Substitutions in a minibinder against a DUF732 domain-containing protein

The target is a DUF732 domain-containing protein from Mycobacteriaceae.

Target sequence: MRASIPAVASVSFSLILAATASADTDDEVFLQKLANDGIREFPHPLVQEGHSICHTIDLGPSGGGYVPDVLDRMSQTFHQWLTHQQTADLVVDSVLAYCPYDRDKLNF

Starting minibinder sequence: MDLKIIVEQSPDGKGAAITLEREKDGIKHTAILMYNEDDPQAMVIIKTEGPDGVIIKAFDIENTEEIRKLYLDALLKAFQQ

All structures and changes in binding described here come from computation, and none has been measured.

The first mutant, E8->Q in the binder's first strand, is predicted to impair binding severely. In the starting design, E8 rests against target F42 and H44 and hydrogen bonds to the backbone of H44. With glutamine, the binder cannot be placed reliably. The two side chains are similar in size, which suggests that the charged carboxylate, a strong acceptor for a backbone NH, is what matters. The starting design remains the template, meaning the best design so far and the one on which each mutant is built.

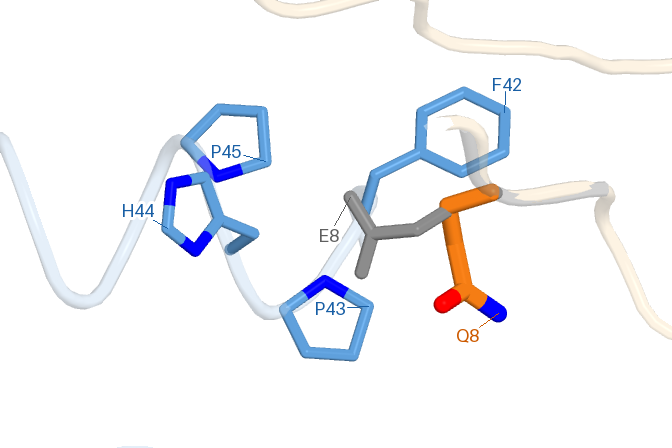
Binder E8->Q beside target F42, P43, H44 and P45, with the old side chain in gray, the new one in orange and target residues in blue. Here and below, any dashes link polar atoms that lie close in one sampled model; a bond that most other predictions lack is treated as absent in the text.

E49->P, in the binder's fourth strand, gives a large predicted loss. The glutamate lies against target S52 and H55 and hydrogen bonds to both, whereas the mutant has no dependable binding geometry. Proline cannot make those bonds and may also distort the strand.

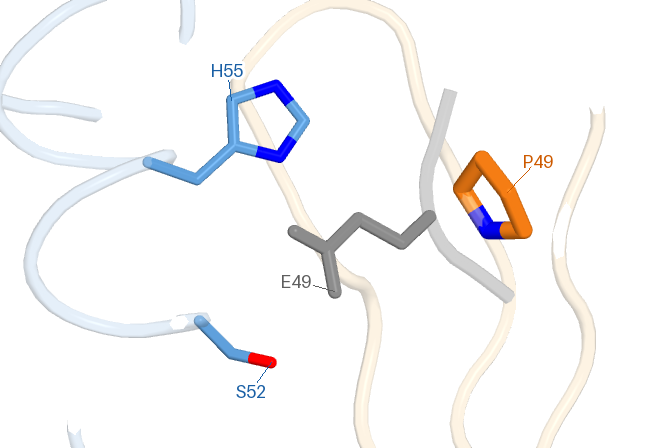
Binder E49->P overlaid on the template's pose, with target S52 and H55.

Q41->K, also in the binder's fourth strand, is predicted to improve binding. Neither side chain keeps a lasting contact with the target, so the contacts offer no direct explanation. Elsewhere, binder E21, I56 and A58 gain packing against target H44, F78 and T77 respectively, while binder S10 eases away from target F42. This mutant becomes the template.

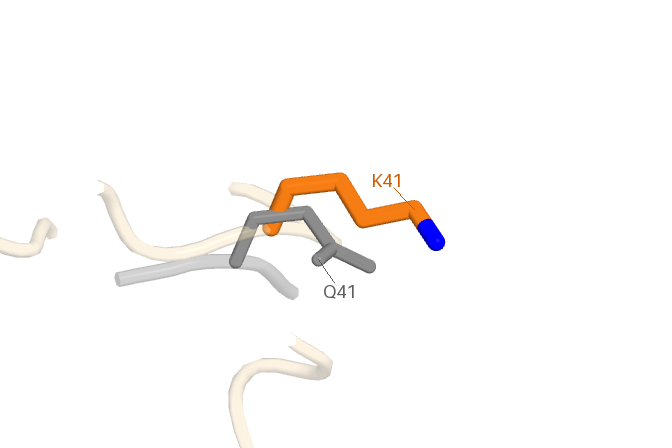
Binder Q41->K, with no target residue near enough to be drawn.

Pairing E49->G with D60->N in the binder is predicted to be very damaging. Glycine removes the side chain that bonds to target S52 and H55, and asparagine neutralizes a fifth-strand residue that leans on target Q80. No convincing complex emerges. Losing the glutamate is a plausible cause, but the two effects cannot be separated.

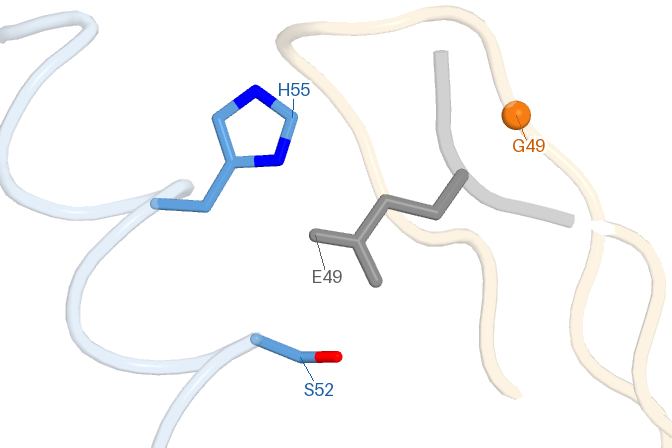
Binder E49->G superimposed on the template's pose, next to target S52 and H55.

A large predicted loss follows from V54->T in the binder's fifth strand. Valine sits against target S52 and H55, and with threonine the binder's placement becomes uncertain. Because the substitution only trades a methyl for a hydroxyl, this spot appears to prefer a nonpolar surface.

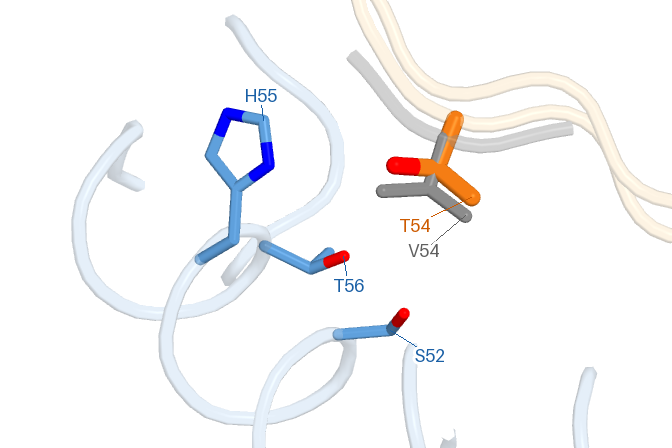
Binder V54->T set onto the template's pose, with target S52, H55 and T56.

Binder E8->N is predicted to impair binding greatly. The model no longer finds a trustworthy arrangement to replace the one in which glutamate meets target F42 and H44. Asparagine is neutral, like glutamine, and also shorter, so it probably lacks both the charge and the reach for the bond to the H44 backbone.

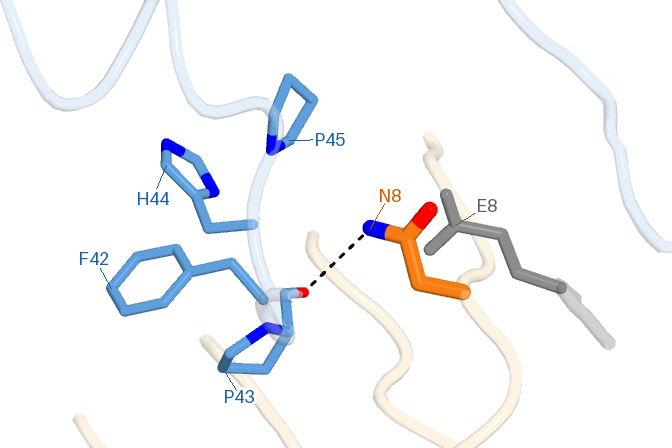
Binder E8->N near target F42, P43, H44 and P45.

In the binder's second strand, G15->F is predicted to be highly damaging. Glycine only grazes target F42, and although an added ring might seem a natural partner for that residue, the mutant has no well-defined docking position. A rigid, bulky ring may be hard to accommodate here.

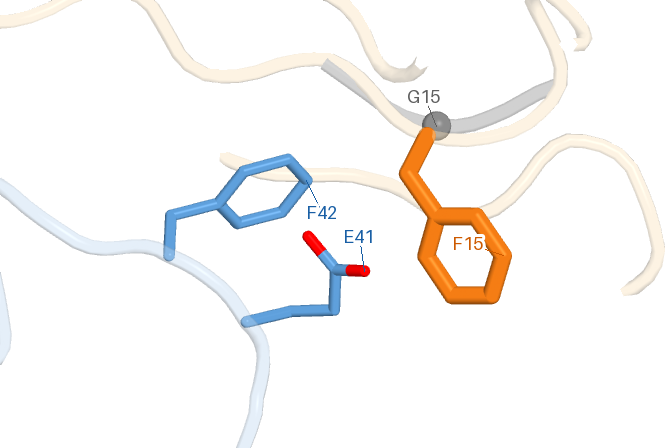
Binder G15->F overlaid on the template's pose, beside target E41 and F42.

Y35->H, in the binder's third strand, brings a large predicted loss. Tyrosine makes marginal contact with target F42, and histidine holds no stable contact. The binder shifts, so that its M34, I45 and V54 lose packing with target F42, W81 and S52 respectively, although its S10 meets target F42 and its T30 bonds to target Q48. The tyrosine may act indirectly, by supporting the binder's sheet.

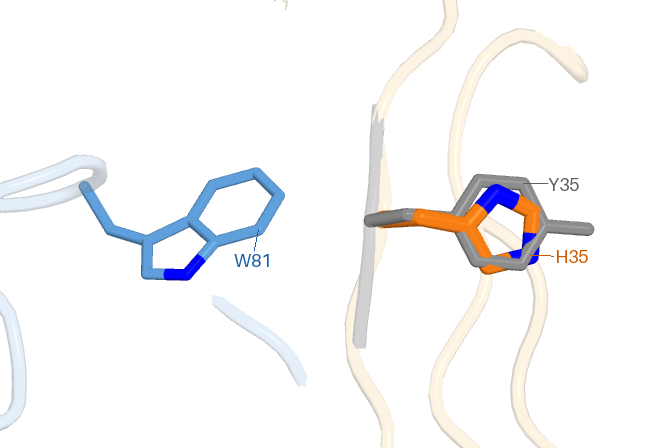
Binder Y35->H and target W81, with the template laid onto the mutant's pose.

Together, binder M34->W and E49->H are predicted to impair binding severely. In the template, M34 on the third strand touches target F42 and W81, while E49 bonds to target S52 and H55. The mutant cannot be positioned with any certainty. Tryptophan may crowd the aromatic patch and histidine may fail to replace the glutamate's bonds, but neither substitution is tested alone.

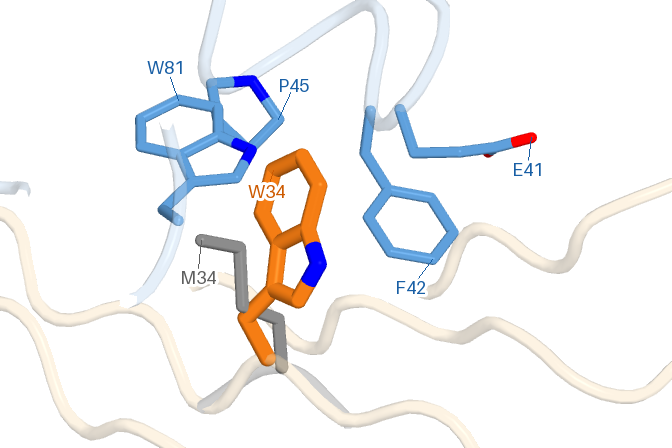
Binder M34->W placed on the template's pose, among target E41, F42, P45 and W81.

Combining M43->S with V54->T in the binder produces a large predicted loss. M43, on the fourth strand, lies against target Q80 and W81, and serine hydrogen bonds to both while still touching W81. Binder T54 exchanges the valine's packing for a bond to target T56. The binder moves, and among other changes its M34 leaves target F42 and its I45 leaves target W81. Since V54->T is damaging alone, it could account for the result, and the new hydrogen bonds do not rescue it.

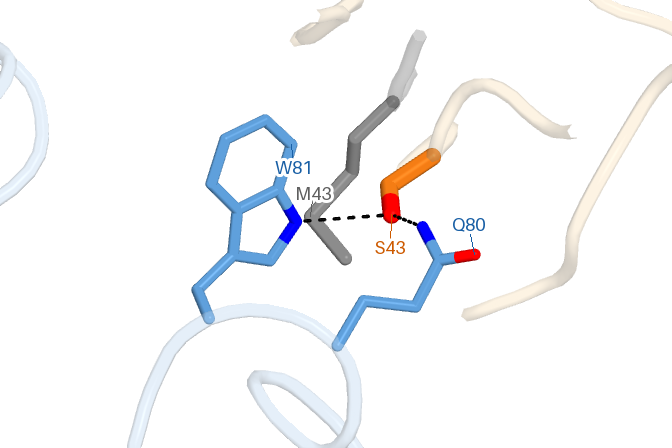
Binder M43->S with target Q80 and W81.

D52->M, in a binder loop, is predicted to impair binding. Aspartate and methionine both merely brush target L59, so the added hydrophobic side chain finds no real packing. The contacts do not explain the loss.

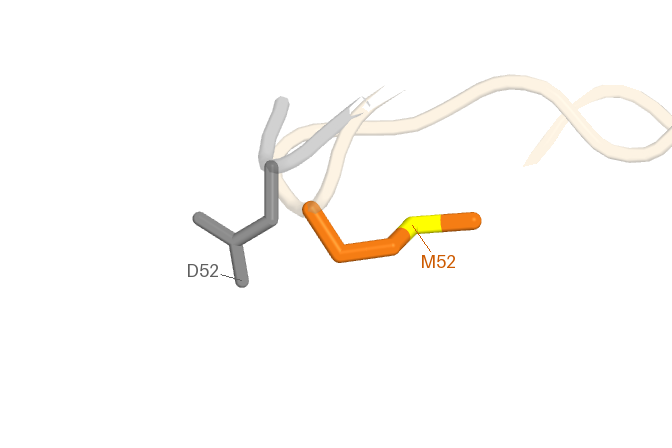
Binder D52->M with the template laid onto the mutant's pose and no target residue within drawing range.

For binder E49->R, the predicted loss is large. The glutamate's bonds to target S52 and H55 give way to a complex too uncertain to interpret. Arginine is longer and oppositely charged. Proline, glycine and histidine also accompany large losses here, the latter two in double mutants, which suggests that the site needs an acceptor with glutamate's reach.

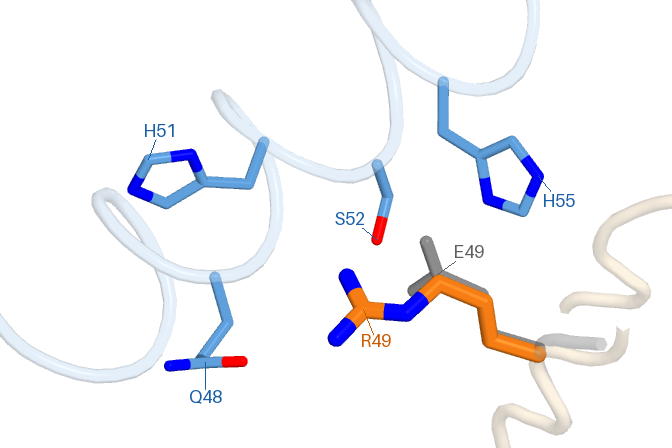
Binder E49->R overlaid on the template's pose, with target Q48, H51, S52 and H55.

The binder pair M43->T and I56->Y is predicted to be tolerated, leaving binding about the same. Threonine trades packing with target Q80 and W81 for a hydrogen bond to W81. On the fifth strand, isoleucine touches target T77 and F78, whereas tyrosine bonds to target E49 and T77 and reaches R73 and M74. These additions may be offset as binder I45 loses target F78 and W81 and binder E49 loses its bond to target H55. Neither substitution is kept.

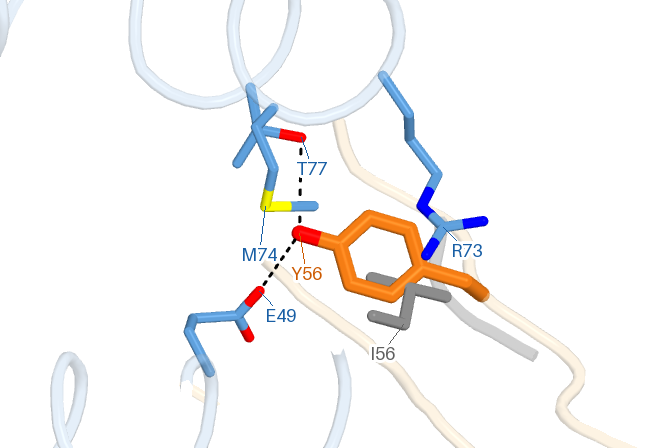
Binder I56->Y among target E49, R73, M74 and T77, with the template laid onto the mutant's pose.

Binder S10->R with G15->H is predicted to be damaging. Both original residues only skim the target. The arginine, in a loop, bonds to the backbone of target R40 and lies along E41 and F42, and the histidine also meets F42. However, the binder shifts, and its I45, V54 and I56 lose packing with target W81, S52 and F78 respectively. The local additions seem to cost more across the rest of the sheet than they return.

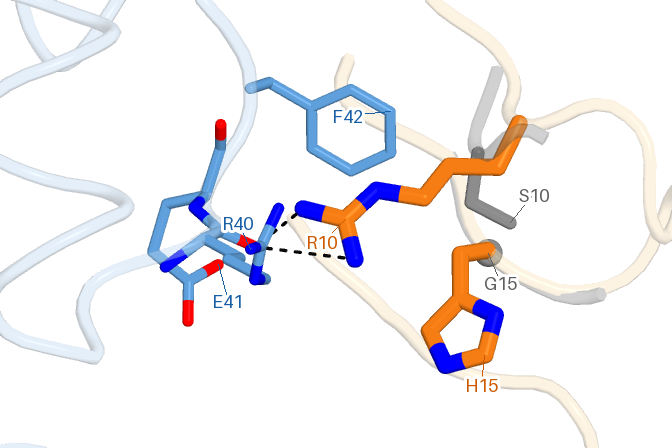
Binder S10->R and G15->H beside target R40, E41 and F42, with the template laid onto the mutant's pose.

Binder G15->K with I56->R is predicted to be advantageous. Where glycine offers almost nothing, lysine forms a salt bridge with target E41 and rests against F42 and W81. Arginine gives up isoleucine's contact with target F78, but forms a salt bridge with target E49, bonds to T77 and packs against M74 and T77. The binder repositions, bringing its A17 and M34 onto target P45 and taking its T19 and E21 off target H44. Long, flexible cations probably suit these sites because each has an acid beside nonpolar surface, though neither substitution can be credited alone. Both join K41 in the template.

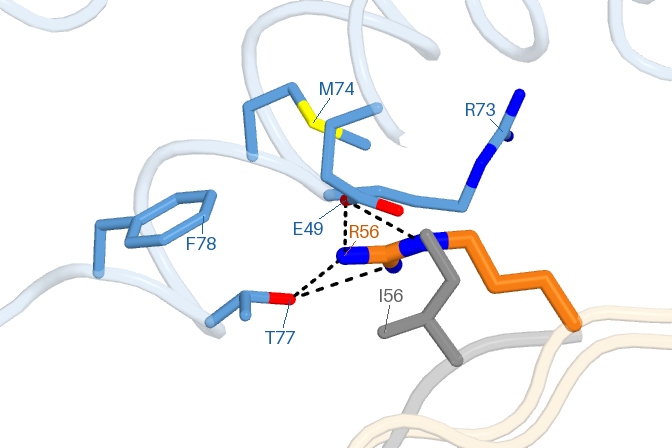
Binder I56->R with target E49, R73, M74, T77 and F78.

A predicted loss comes with binder Y35->E. Either side chain makes only glancing contact with target W81. Elsewhere, binder A17 loses target P45 and binder K41 loses target Q80, while binder S10 and M43 gain some packing. As with histidine, the effect looks indirect, consistent with a structural role for the tyrosine.

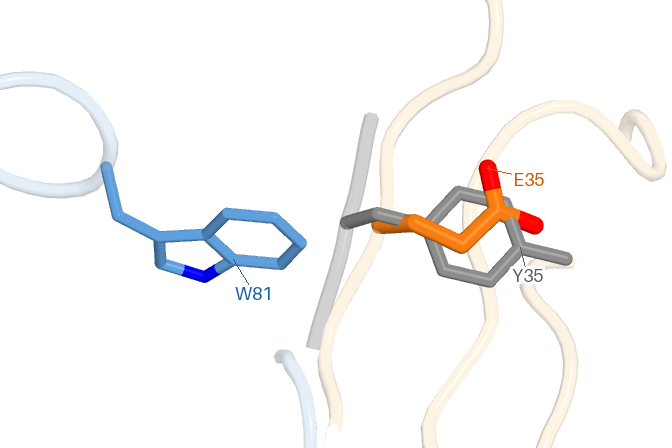
Binder Y35->E near target W81.

Making D39->N and M43->Q together in the binder is predicted to be roughly neutral. At loop position 39, packing against target Q80 fades to a light touch. Glutamine replaces methionine's packing against target F78 and W81 with hydrogen bonds to W81 and the T77 backbone, plus contact with Q80. This more polar arrangement brings no net benefit, and the template is unchanged.

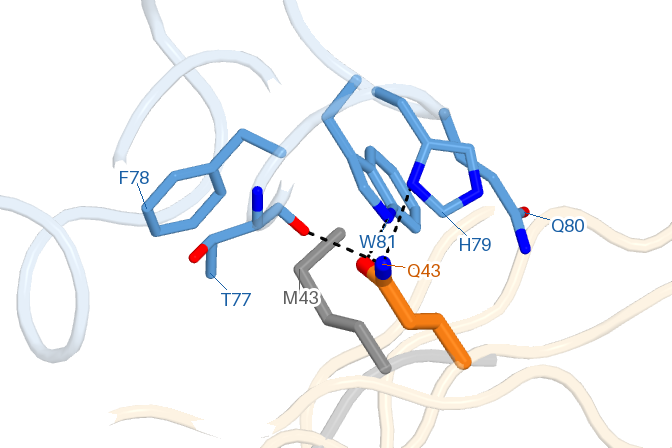
Binder M43->Q with target T77, F78, H79, Q80 and W81.

On its own, binder D39->N yields a predicted gain. Asparagine keeps the aspartate's packing against target Q80 and adds a hydrogen bond to its backbone, plausibly because an amide can donate a bond where a carboxylate cannot. Binder M43 also picks up target T77. Comparison with the previous mutant implies that M43->Q cancels this benefit. N39 is carried into the template.

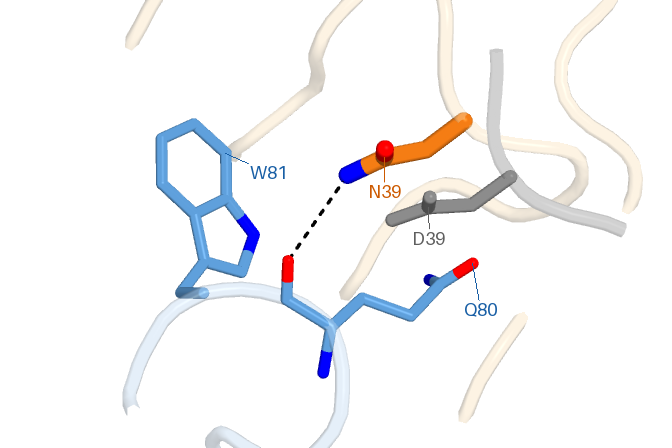
Binder D39->N beside target Q80 and W81.

Reversing two binder charges, with E8->K and K47->E, is predicted to be severely damaging. In the template, E8 bonds to the backbone of target H44, while K47 on the fourth strand forms a salt bridge with target E49 and bonds to target S52 and the Q48 backbone. The mutant has no credible bound position. Lysine cannot accept the backbone hydrogen bond, and the new glutamate would likely repel target E49, so either substitution could be responsible.

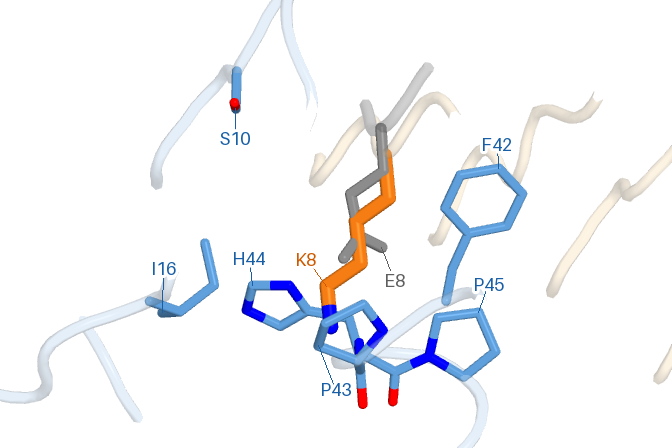
Binder E8->K overlaid on the template's pose, with target residues including F42, P43, H44 and P45.

The best design overall carries G15->K, D39->N, Q41->K and I56->R. Its complex is modelled with confidence, and it shows a large predicted gain in binding over the start.

Final sequence: MDLKIIVEQSPDGKKAAITLEREKDGIKHTAILMYNEDNPKAMVIIKTEGPDGVIRKAFDIENTEEIRKLYLDALLKAFQQ

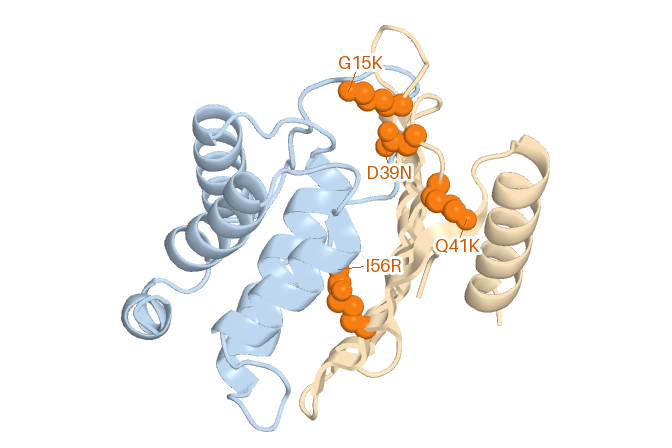
The whole final complex, with the target in pale blue, the binder in pale orange and the side chains that differ from the start as orange spheres.

The predictions favor a binder that lays a sheet across the target's helices and neighboring loops, held by specific polar contacts. They favor glutamate at binder position 8 for the backbone of target H44, glutamate at binder 49 for target S52, and nonpolar valine at binder 54 against target H55. Long basic side chains suit the target's acids, with binder K15 facing target E41 and binder K47 and R56 facing target E49, although the evidence for each comes from double mutants. Around target T77 to W81, the preference is for methionine packing from binder 43, alongside binder M34, and for an amide at binder 39 that bonds to the Q80 backbone. Binder Y35 and K41 are also favored, despite little side-chain contact with the target.

The predictions argue against neutralizing or reversing the two binder glutamates, adding a hydroxyl at position 54, placing a bulky ring at 15, or putting methionine at 52. They also give little reward to new hydrogen bonds that come at the expense of existing packing.